The binder covers a helical face of a DUF1330 domain-containing protein from Mesorhizobium, where small and nonpolar side chains lie among charged ones. All structures and changes in binding described here are computed, and none has been checked by measurement.

Target sequence: MRPKSRGRERARPKEYIVASINVTDPDGFEKYKNAAVEVRKKAGGTLLVNGGRTEAIEGTLHNRIVVIEFDSIEAARTAAAGYLALRHTRGTSAPDYDSVIVEGV

Starting minibinder: HISTEQALALFPITLELFLMGKYDDALKEAKKTLGDSEAVKEFKKKVEEAKKNGVDDEESIEITFEFLDKVKEEISQ

The two are predicted to dock like this:
């Protein structure tokens, strides 16, 4: 039995892959996208944002934003490793591809 | 002795080699890291099967995720 003075326990935060991708050849990028779907599914990611409409506020982001939610840092790291292994499938279709794993609230 | 960090480091290497059709090289890297563990023995069966006709990207992803899952299972035991 845990003492009351320990404070409130909370569920672990979700983890997110956020990507900002400069897609210059949409047809060429489809090869990567198709393989990336399988990586996300196998790693257990939930696709929250997938290249939807953007409105610029300030700064510089690329034309395609992707947000994927994971239940753990381990799942996010597995997906990230998979996406890196798929890099060659992009060819020249996405010359700028920036991404990060970020902890949620 | 196998760690989660080693398993995660091996995974993109084996996946990339499979996507390139370099199946024997993928097995070589797996053996280099993990020796002749049960996971490597199962992976070898998949490598030998893939060498016969090749596998597409979806199969490559499936096979290498299965290998990663098996390795993680061995770590947890």
């Amino acid at each position: 039995m845990r003492p009351k003075s320990r404070g409130r326990e909370r569920a672990r935060p979700k983890e997110y892959i956020v990507a900002s991708i400069n897609v210059t050849d949409p047809d060429g990028f489809e090869k990567y996208k198709n393989a990336a779907v399988e990586v996300r599914k196998k790693a257990g990611g939930t696709l929250l944002v997938n290249g939807g409409r953007t409105e610029a506020i300030e700064g510089t982001l690329h034309n395609r934003i992707v947000v994927i939610e994971f239940d753990s840092i381990e799942a996010a790291r597995t997906a990230a490793a998979g996406y890196l292994a798929l890099r060659h499938t992009r060819g020249t279709s996405a010359p700028d591809y920036d991404s990060v794993i970020v902890e949620g609230v | 002795h196998i760690s989660t960090e080693q398993a995660l480091a091996l995974f993109p290497i084996t996946l990339e080699l499979f996507l390139m059709g370099k199946y024997d090289d993928a097995l070589k890297e797996a053996k280099k890291t993990l020796g002749d563990s049960e996971a490597v023995k199962e992976f070898k069966k998949k490598v030998e099967e893939a060498k016969k006709n090749g596998v597409d990207d979806e199969e490559s992803i499936e096979i290498t995720f299965e290998f990663l899952d098996k390795v993680k299972e061995e770590i947890s035991q």

The binder's helix 1 lies along target residues Arg77 to His88, while its helix 4 meets Ala35 to Ala43 and reaches Thr78. Each variant is compared with its parent, the best design up to that point.

## Variant 1

Is the Phe11Tyr variant a stronger binder?

Prediction: No, it is much weaker. In helix 1, Phe11 rests against target Thr78, Ala81 and Gly82. Tyrosine keeps only Ala81, and binder Phe65 loses target Val39. The added hydroxyl may fit poorly against this close-lying patch.

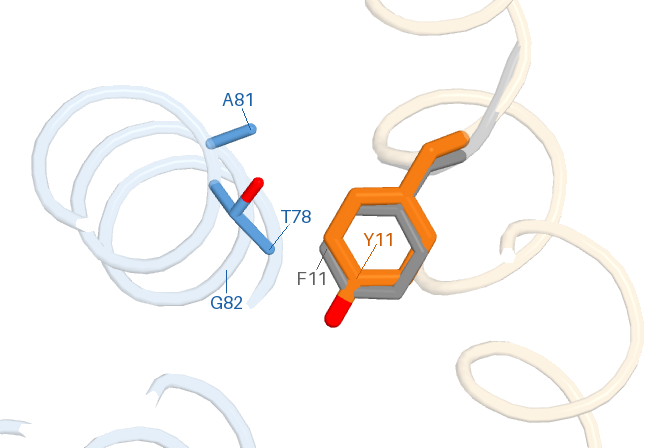
Phe11Tyr near target Thr78, Ala81 and Gly82, with the old side chain gray, the new one orange and target residues blue. Each close-up shows one of several predicted models, with close polar atoms joined by dashes; only those that persist from model to model count as bonds in the text.

## Variant 2

Would Leu8Met, Glu16Asp, Ile61Leu and Phe65Lys make the binder better?

Prediction: Probably not; it looks far worse, with no reliable bound structure. The parent's Phe65, in helix 4, nestles among target Val39, Lys42, Ala43 and Thr78. Lysine would bring charge into that largely nonpolar site, though any of the substitutions could contribute.

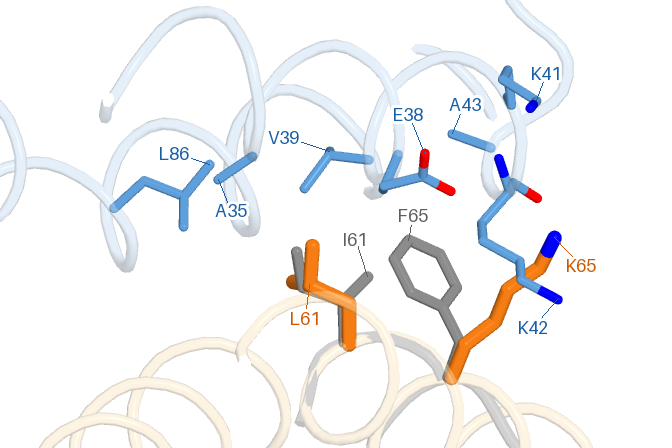
Phe65Lys and Ile61Leu, overlaid on the parent's pose, near target Ala35, Val39 and Lys42.

## Variant 3

How does Met20Leu compare with the parent?

Prediction: It probably matches it. Met20 in helix 1 has no persistent target contact, whereas leucine touches target His88. That contact seems to add little, and the parent stays.

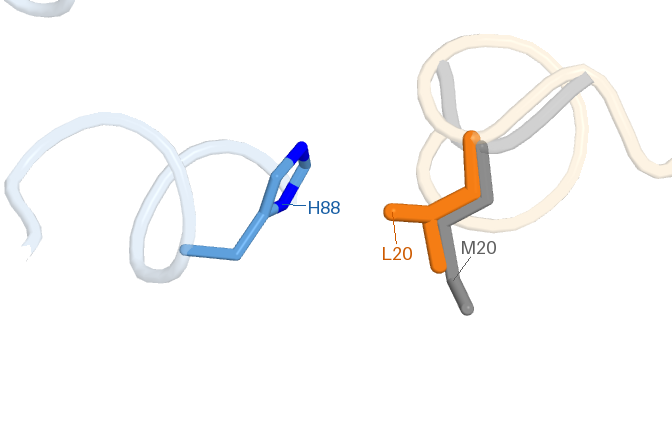
Met20Leu beside target His88.

## Variant 4

Is the Leu19Val variant going to bind the target worse?

Prediction: Yes, worse. Valine still meets target Leu86 and His88, as leucine does, but farther along helix 1, Leu8 loses target Thr78. The smaller side chain may seat the helix less well.

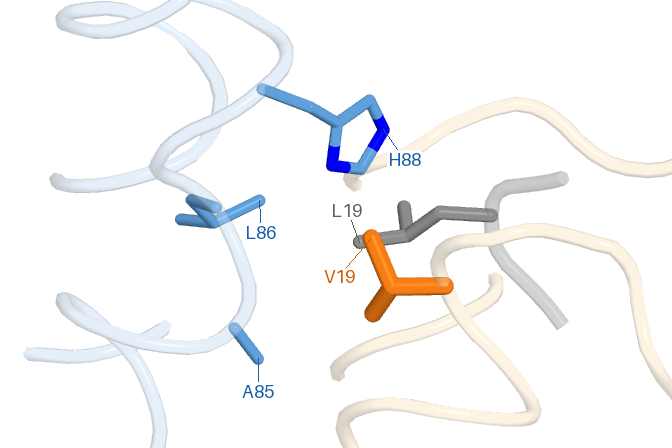
Leu19Val near target Ala85, Leu86 and His88.

## Variant 5

Will Pro12Gln let the binder engage the target more strongly?

Prediction: Yes, much more strongly. Pro12 touches only target Ala81, while glutamine extends to Leu84 and Ala85 as well. It also restores the backbone hydrogen-bond donor that proline lacks, which may steady helix 1. This variant becomes the parent.

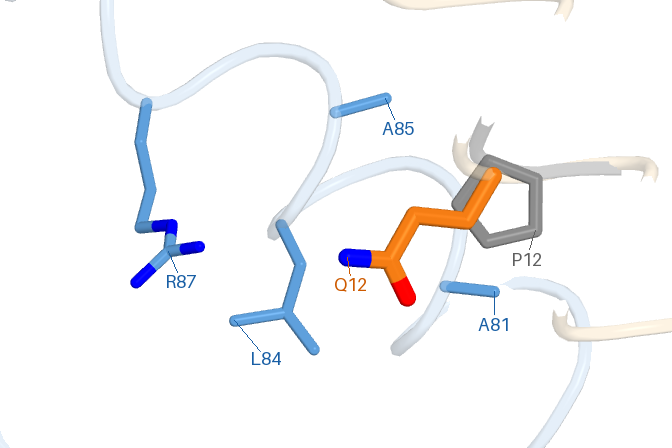
Pro12Gln near target Ala81, Leu84 and Ala85.

## Variant 6

If the parent acquires Leu15Ile, Leu19Phe, Glu58Ile and Phe65Tyr, which way does binding move?

Prediction: Most likely far downward. Ile15 keeps target Ala85, and Ile58 removes a like-charge pairing with target Glu38, but Phe19 loses His88. Tyr65 hydrogen-bonds to the target's Thr78 backbone while giving up Val39 and Ala43. Binder Gln12 and Met20 also shed contacts, so lost packing may outweigh the gains.

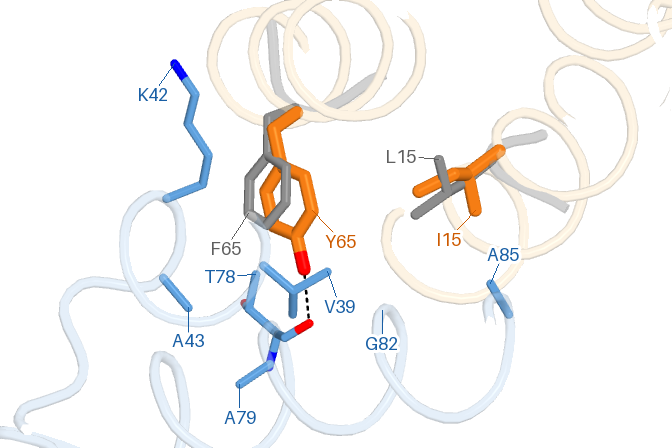
Phe65Tyr and Leu15Ile near target Val39, Lys42, Thr78 and Ala85.

## Variant 7

Is the variant with Leu19Met, Glu58Asn, Phe65Arg and Leu68Ile a stronger binder?

Prediction: No, it is far weaker, and its placement is uncertain. Arginine would put a positive charge where Phe65 lies against target Val39 and Lys42. That is a plausible cause, but it is not tested alone.

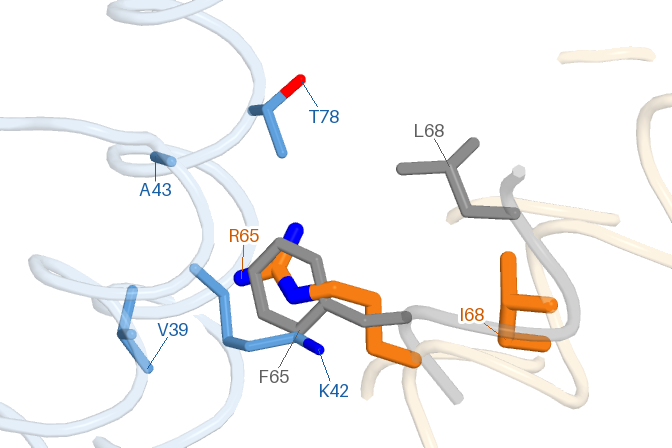
Phe65Arg and Leu68Ile near target Val39, Lys42 and Thr78.

## Variant 8

Would Phe11Arg, Leu15Met, Asp57Gln and Phe65Leu improve the binder?

Prediction: Probably not; it looks much worse, and no dependable complex emerges. The variant gives up the ring over target Ala81 and Gly82 along with the ring against Val39 and Ala43. Their separate costs are unknown.

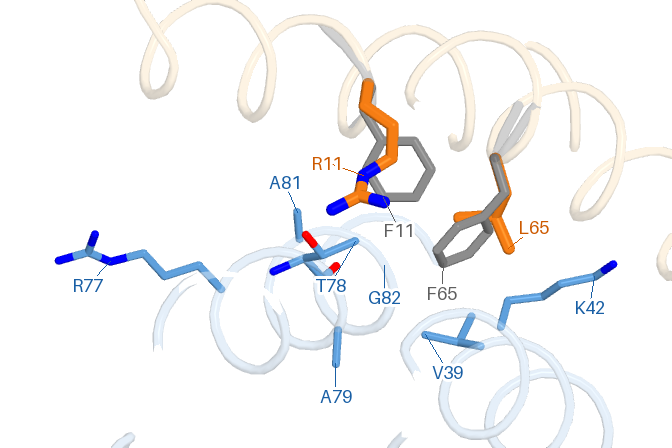
Phe65Leu and Phe11Arg, overlaid on the parent's pose, near target Val39, Ala81 and Gly82.

## Variant 9

How does a variant with Ile61Tyr, Phe65Met, Leu68Asn and Lys72Asn compare with the parent?

Prediction: It probably falls far short, with no trustworthy binding arrangement. All these positions are in helix 4. Tyrosine might crowd the spot where Ile61 meets target Ala35, Glu38 and Val39, while methionine lacks the flat face of Phe65. Leu68 and Lys72 only graze target Thr78 in the parent.

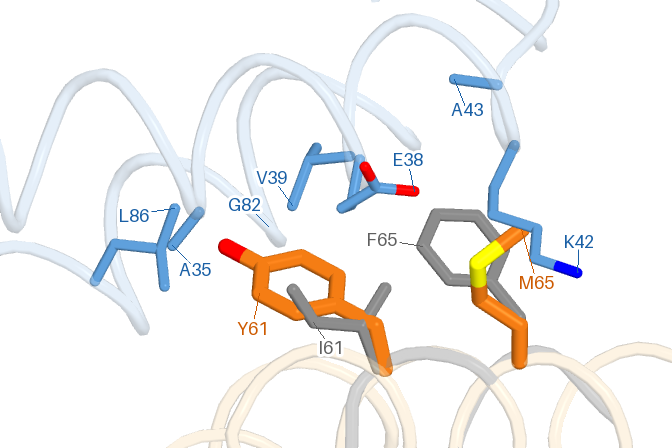
Ile61Tyr and Phe65Met, overlaid on the parent's pose, near target Ala35, Glu38 and Val39.

## Variant 10

Is the Met20Thr variant going to bind worse?

Prediction: No, about equally. In the current parent Met20 touches target His88, and so does the smaller, more polar threonine. This position appears tolerant, and methionine stays.

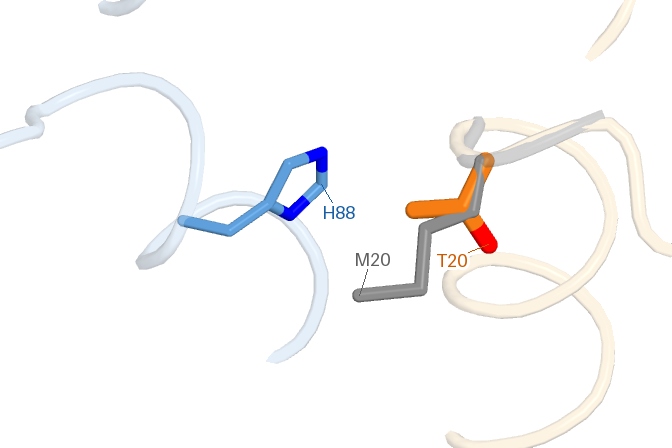
Met20Thr beside target His88.

## Variant 11

Will Ile61Val let the binder hold the target more strongly?

Prediction: No, about as strongly. Valine keeps target Glu38 and Val39 but no longer reaches Ala35. Binder Glu58 gains target Asn34, while Met20 loses His88. A slightly smaller nonpolar residue seems adequate, though the parent is retained.

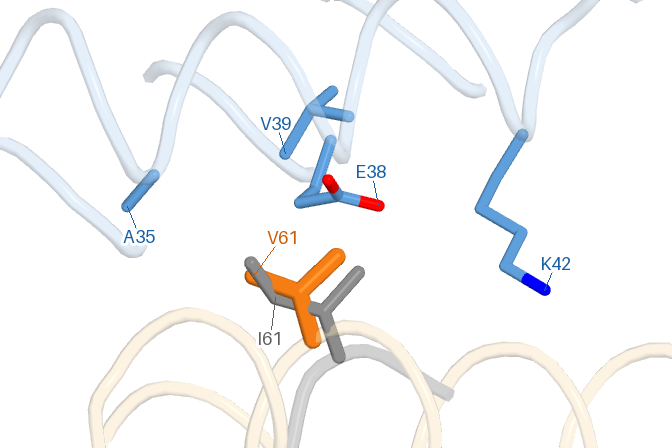
Ile61Val near target Ala35, Glu38 and Val39.

## Variant 12

With Leu19Gln, Met20Ile, Phe65Asn and Lys72Arg, which way would binding move?

Prediction: Most likely steeply downward, leaving the binding mode unresolved. Polar amides replace Leu19, which meets target Leu86, and Phe65, which meets Val39. Weaker nonpolar packing on both helices is a possible explanation.

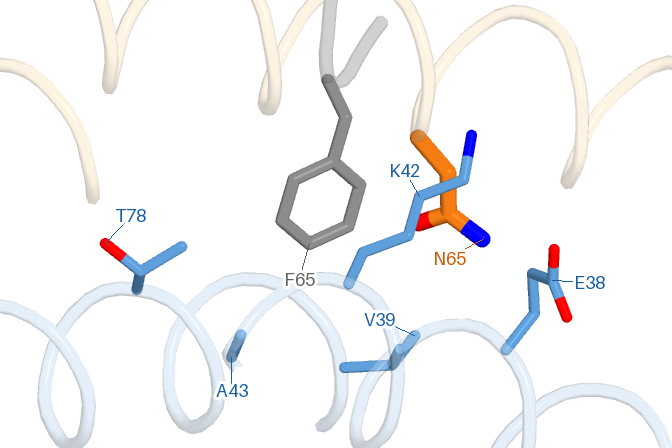
Phe65Asn near target Val39, Lys42, Ala43 and Thr78.

## Variant 13

Is the Phe11Ile variant a stronger binder?

Prediction: No, it is weaker. Phe11 covers target Ala81 and Gly82, but isoleucine makes no lasting contact, and binder Phe65 again loses target Val39. Being nonpolar seems insufficient here; the reach and shape of phenylalanine probably matter.

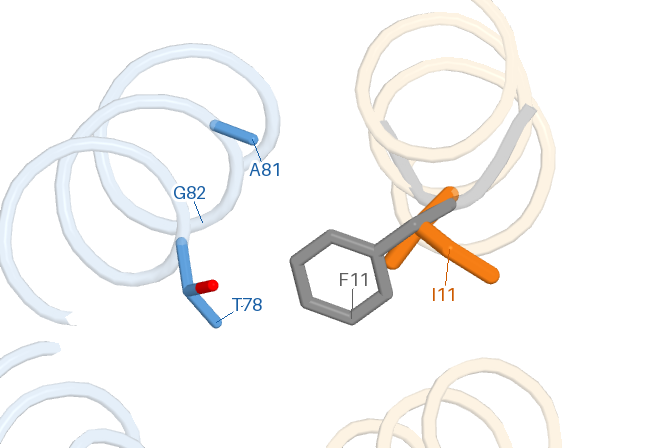
Phe11Ile near target Thr78, Ala81 and Gly82.

## Variant 14

Would Phe65Asp make the binder better?

Prediction: Probably not; it looks far worse, and the model cannot place it reliably. This substitution isolates position 65. Although target Lys42 offers an opposite charge, a short carboxylate apparently cannot replace a ring filling the space among Val39, Ala43 and Thr78.

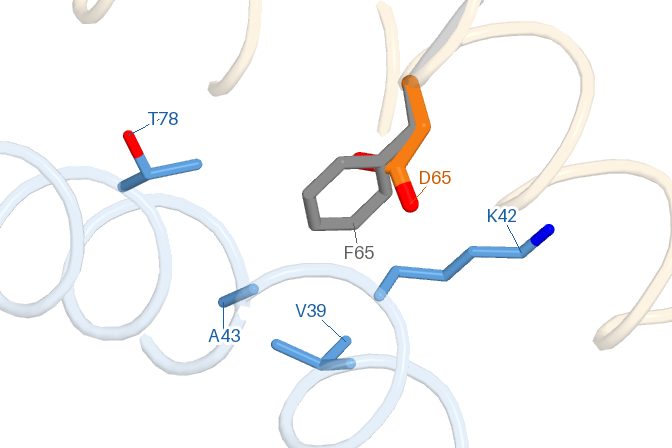
Phe65Asp, overlaid on the parent's pose, near target Val39, Lys42, Ala43 and Thr78.

## Variant 15

How do Gln12Arg, Ile61Ser, Phe65Ile and Leu68Val together compare with the parent?

Prediction: They probably do far worse, with no convincing bound structure. Arginine replaces the glutamine lying on target Ala81, Leu84 and Ala85, while the helix 4 side chains shrink. Less coverage of target Val39 may contribute, but the effects cannot be separated.

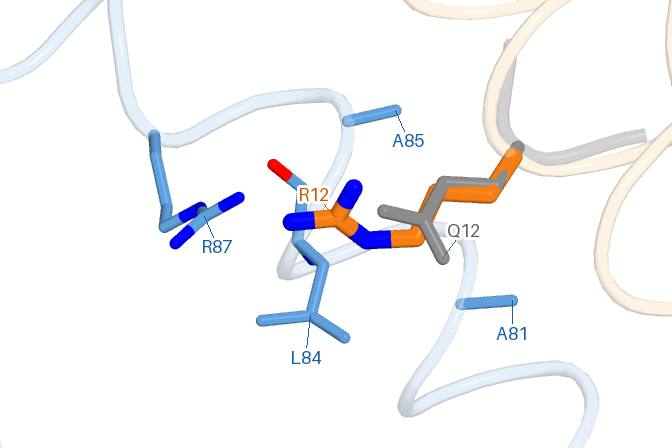
Gln12Arg, overlaid on the parent's pose, near target Ala81, Leu84, Ala85 and Arg87.

## Variant 16

Is the variant with Phe11Tyr, Gln12Ala, Glu16Ala and Glu62Asp going to bind worse?

Prediction: Yes, much worse, and its position on the target is unclear. Phe11Tyr is already unfavorable alone, and the alanines trim side chains that touch target Ala85. The role of Glu62Asp, facing target Lys42, cannot be read from this result.

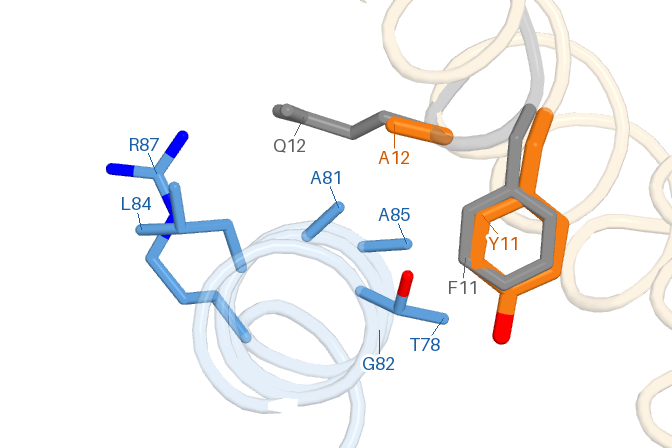
Gln12Ala and Phe11Tyr near target Ala81, Gly82, Leu84 and Ala85.

## Variant 17

Will Phe11Tyr, Glu16Leu, Glu42Lys and Phe65Asp let the binder engage more strongly?

Prediction: No, far less strongly, with no credible complex. Phe11Tyr and Phe65Asp each do badly alone and probably suffice to explain this. Little can be learned about Glu16, which touches target Ala85, or the binder's Glu42 in helix 3, which has no steady partner on the target.

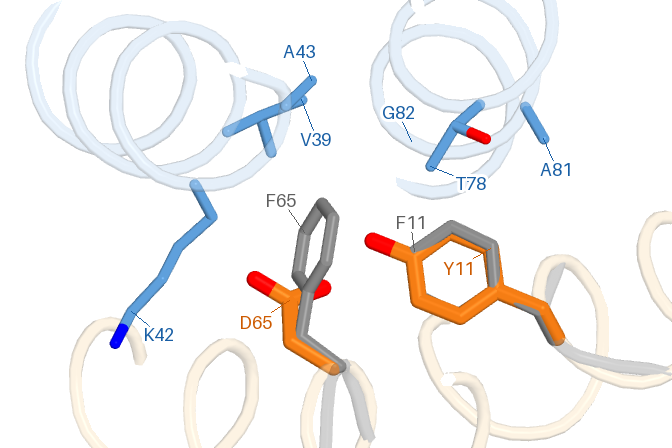
Phe65Asp and Phe11Tyr, overlaid on the parent's pose, near target Val39, Lys42, Ala81 and Gly82.

## Variant 18

If the parent takes on Leu8Ile, Leu19Ile, Met20Leu and Glu62Asp, which way does binding move?

Prediction: Upward, most likely. Ile8 keeps target Arg77 but loses Thr78, Ile19 keeps Leu86 but loses His88, and Leu20 still touches His88. Asp62 forms a salt bridge with target Lys42, which glutamate only rests against.

Elsewhere, binder Glu5 and Glu16 gain salt bridges to target Arg77 and Arg87 respectively, and Thr4 reaches target Glu74, though Gln12 loses Ala85. Better charge pairing may explain the gain, but no single substitution can be credited. This variant becomes the parent.

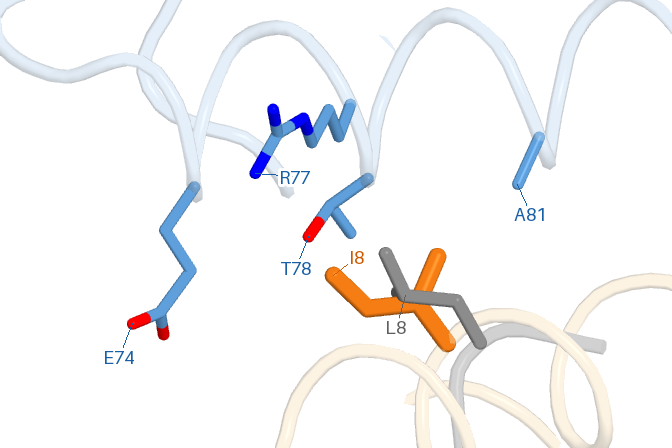
Leu8Ile near target Glu74, Arg77, Thr78 and Ala81.

## Variant 19

Is the variant with Ile8Leu, Glu16Leu, Glu58Leu and Phe65Lys a stronger binder?

Prediction: No, it is far weaker and cannot be placed with confidence. Leucine cannot reproduce Glu16's salt bridge to target Arg87 or its hydrogen bond to His88, and the Phe65 ring is gone too. These losses may swamp any relief from removing Glu58's charge beside target Glu38.

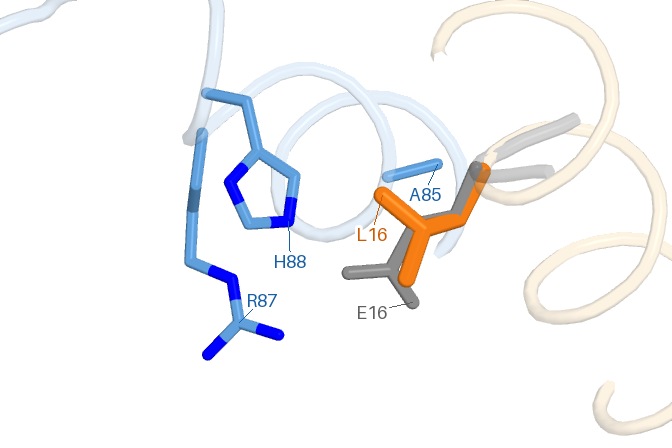
Glu16Leu, overlaid on the parent's pose, near target Ala85, Arg87 and His88.

## What this target wants

The best design is variant 18, which carries Leu8Ile, Pro12Gln, Leu19Ile, Met20Leu and Glu62Asp. It is predicted to bind far better than the starting design, with a confidently modelled interface.

Final sequence: HISTEQAIALFQITLELFILGKYDDALKEAKKTLGDSEAVKEFKKKVEEAKKNGVDDEESIDITFEFLDKVKEEISQ

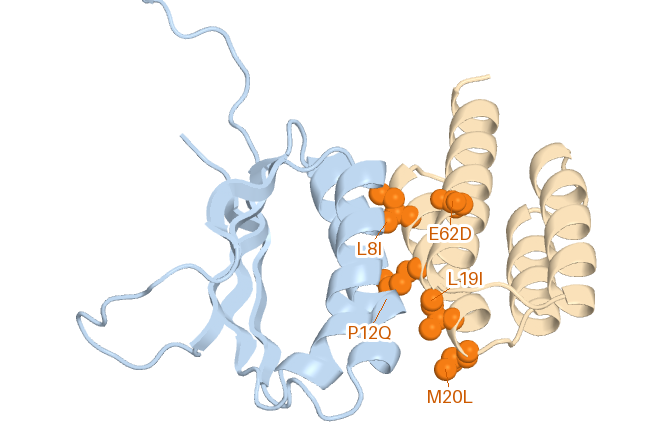
The final complex, with the target pale blue, the binder pale orange and side chains that differ from the start as orange spheres.

The predictions favor a nonpolar center built on binder Phe11, over target Thr78, Ala81 and Gly82, and Phe65, among Val39, Lys42, Ala43 and Thr78. They favor glutamine over proline at position 12, leucine or isoleucine at 19, and isoleucine or valine at 61. Position 20 accepts methionine, leucine or threonine.

Around that center, the best model pairs opposite charges: binder Glu5, Glu16, Asp57, Asp62 and Lys72 meet target Arg77, Arg87, Lys31, Lys42 and Glu74, respectively. None of these pairs is tested alone.

The predictions disfavor tyrosine or isoleucine at 11, valine at 19 and aspartate at 65. Every variant that replaces Phe65 is predicted to bind far worse, although most carry other substitutions too.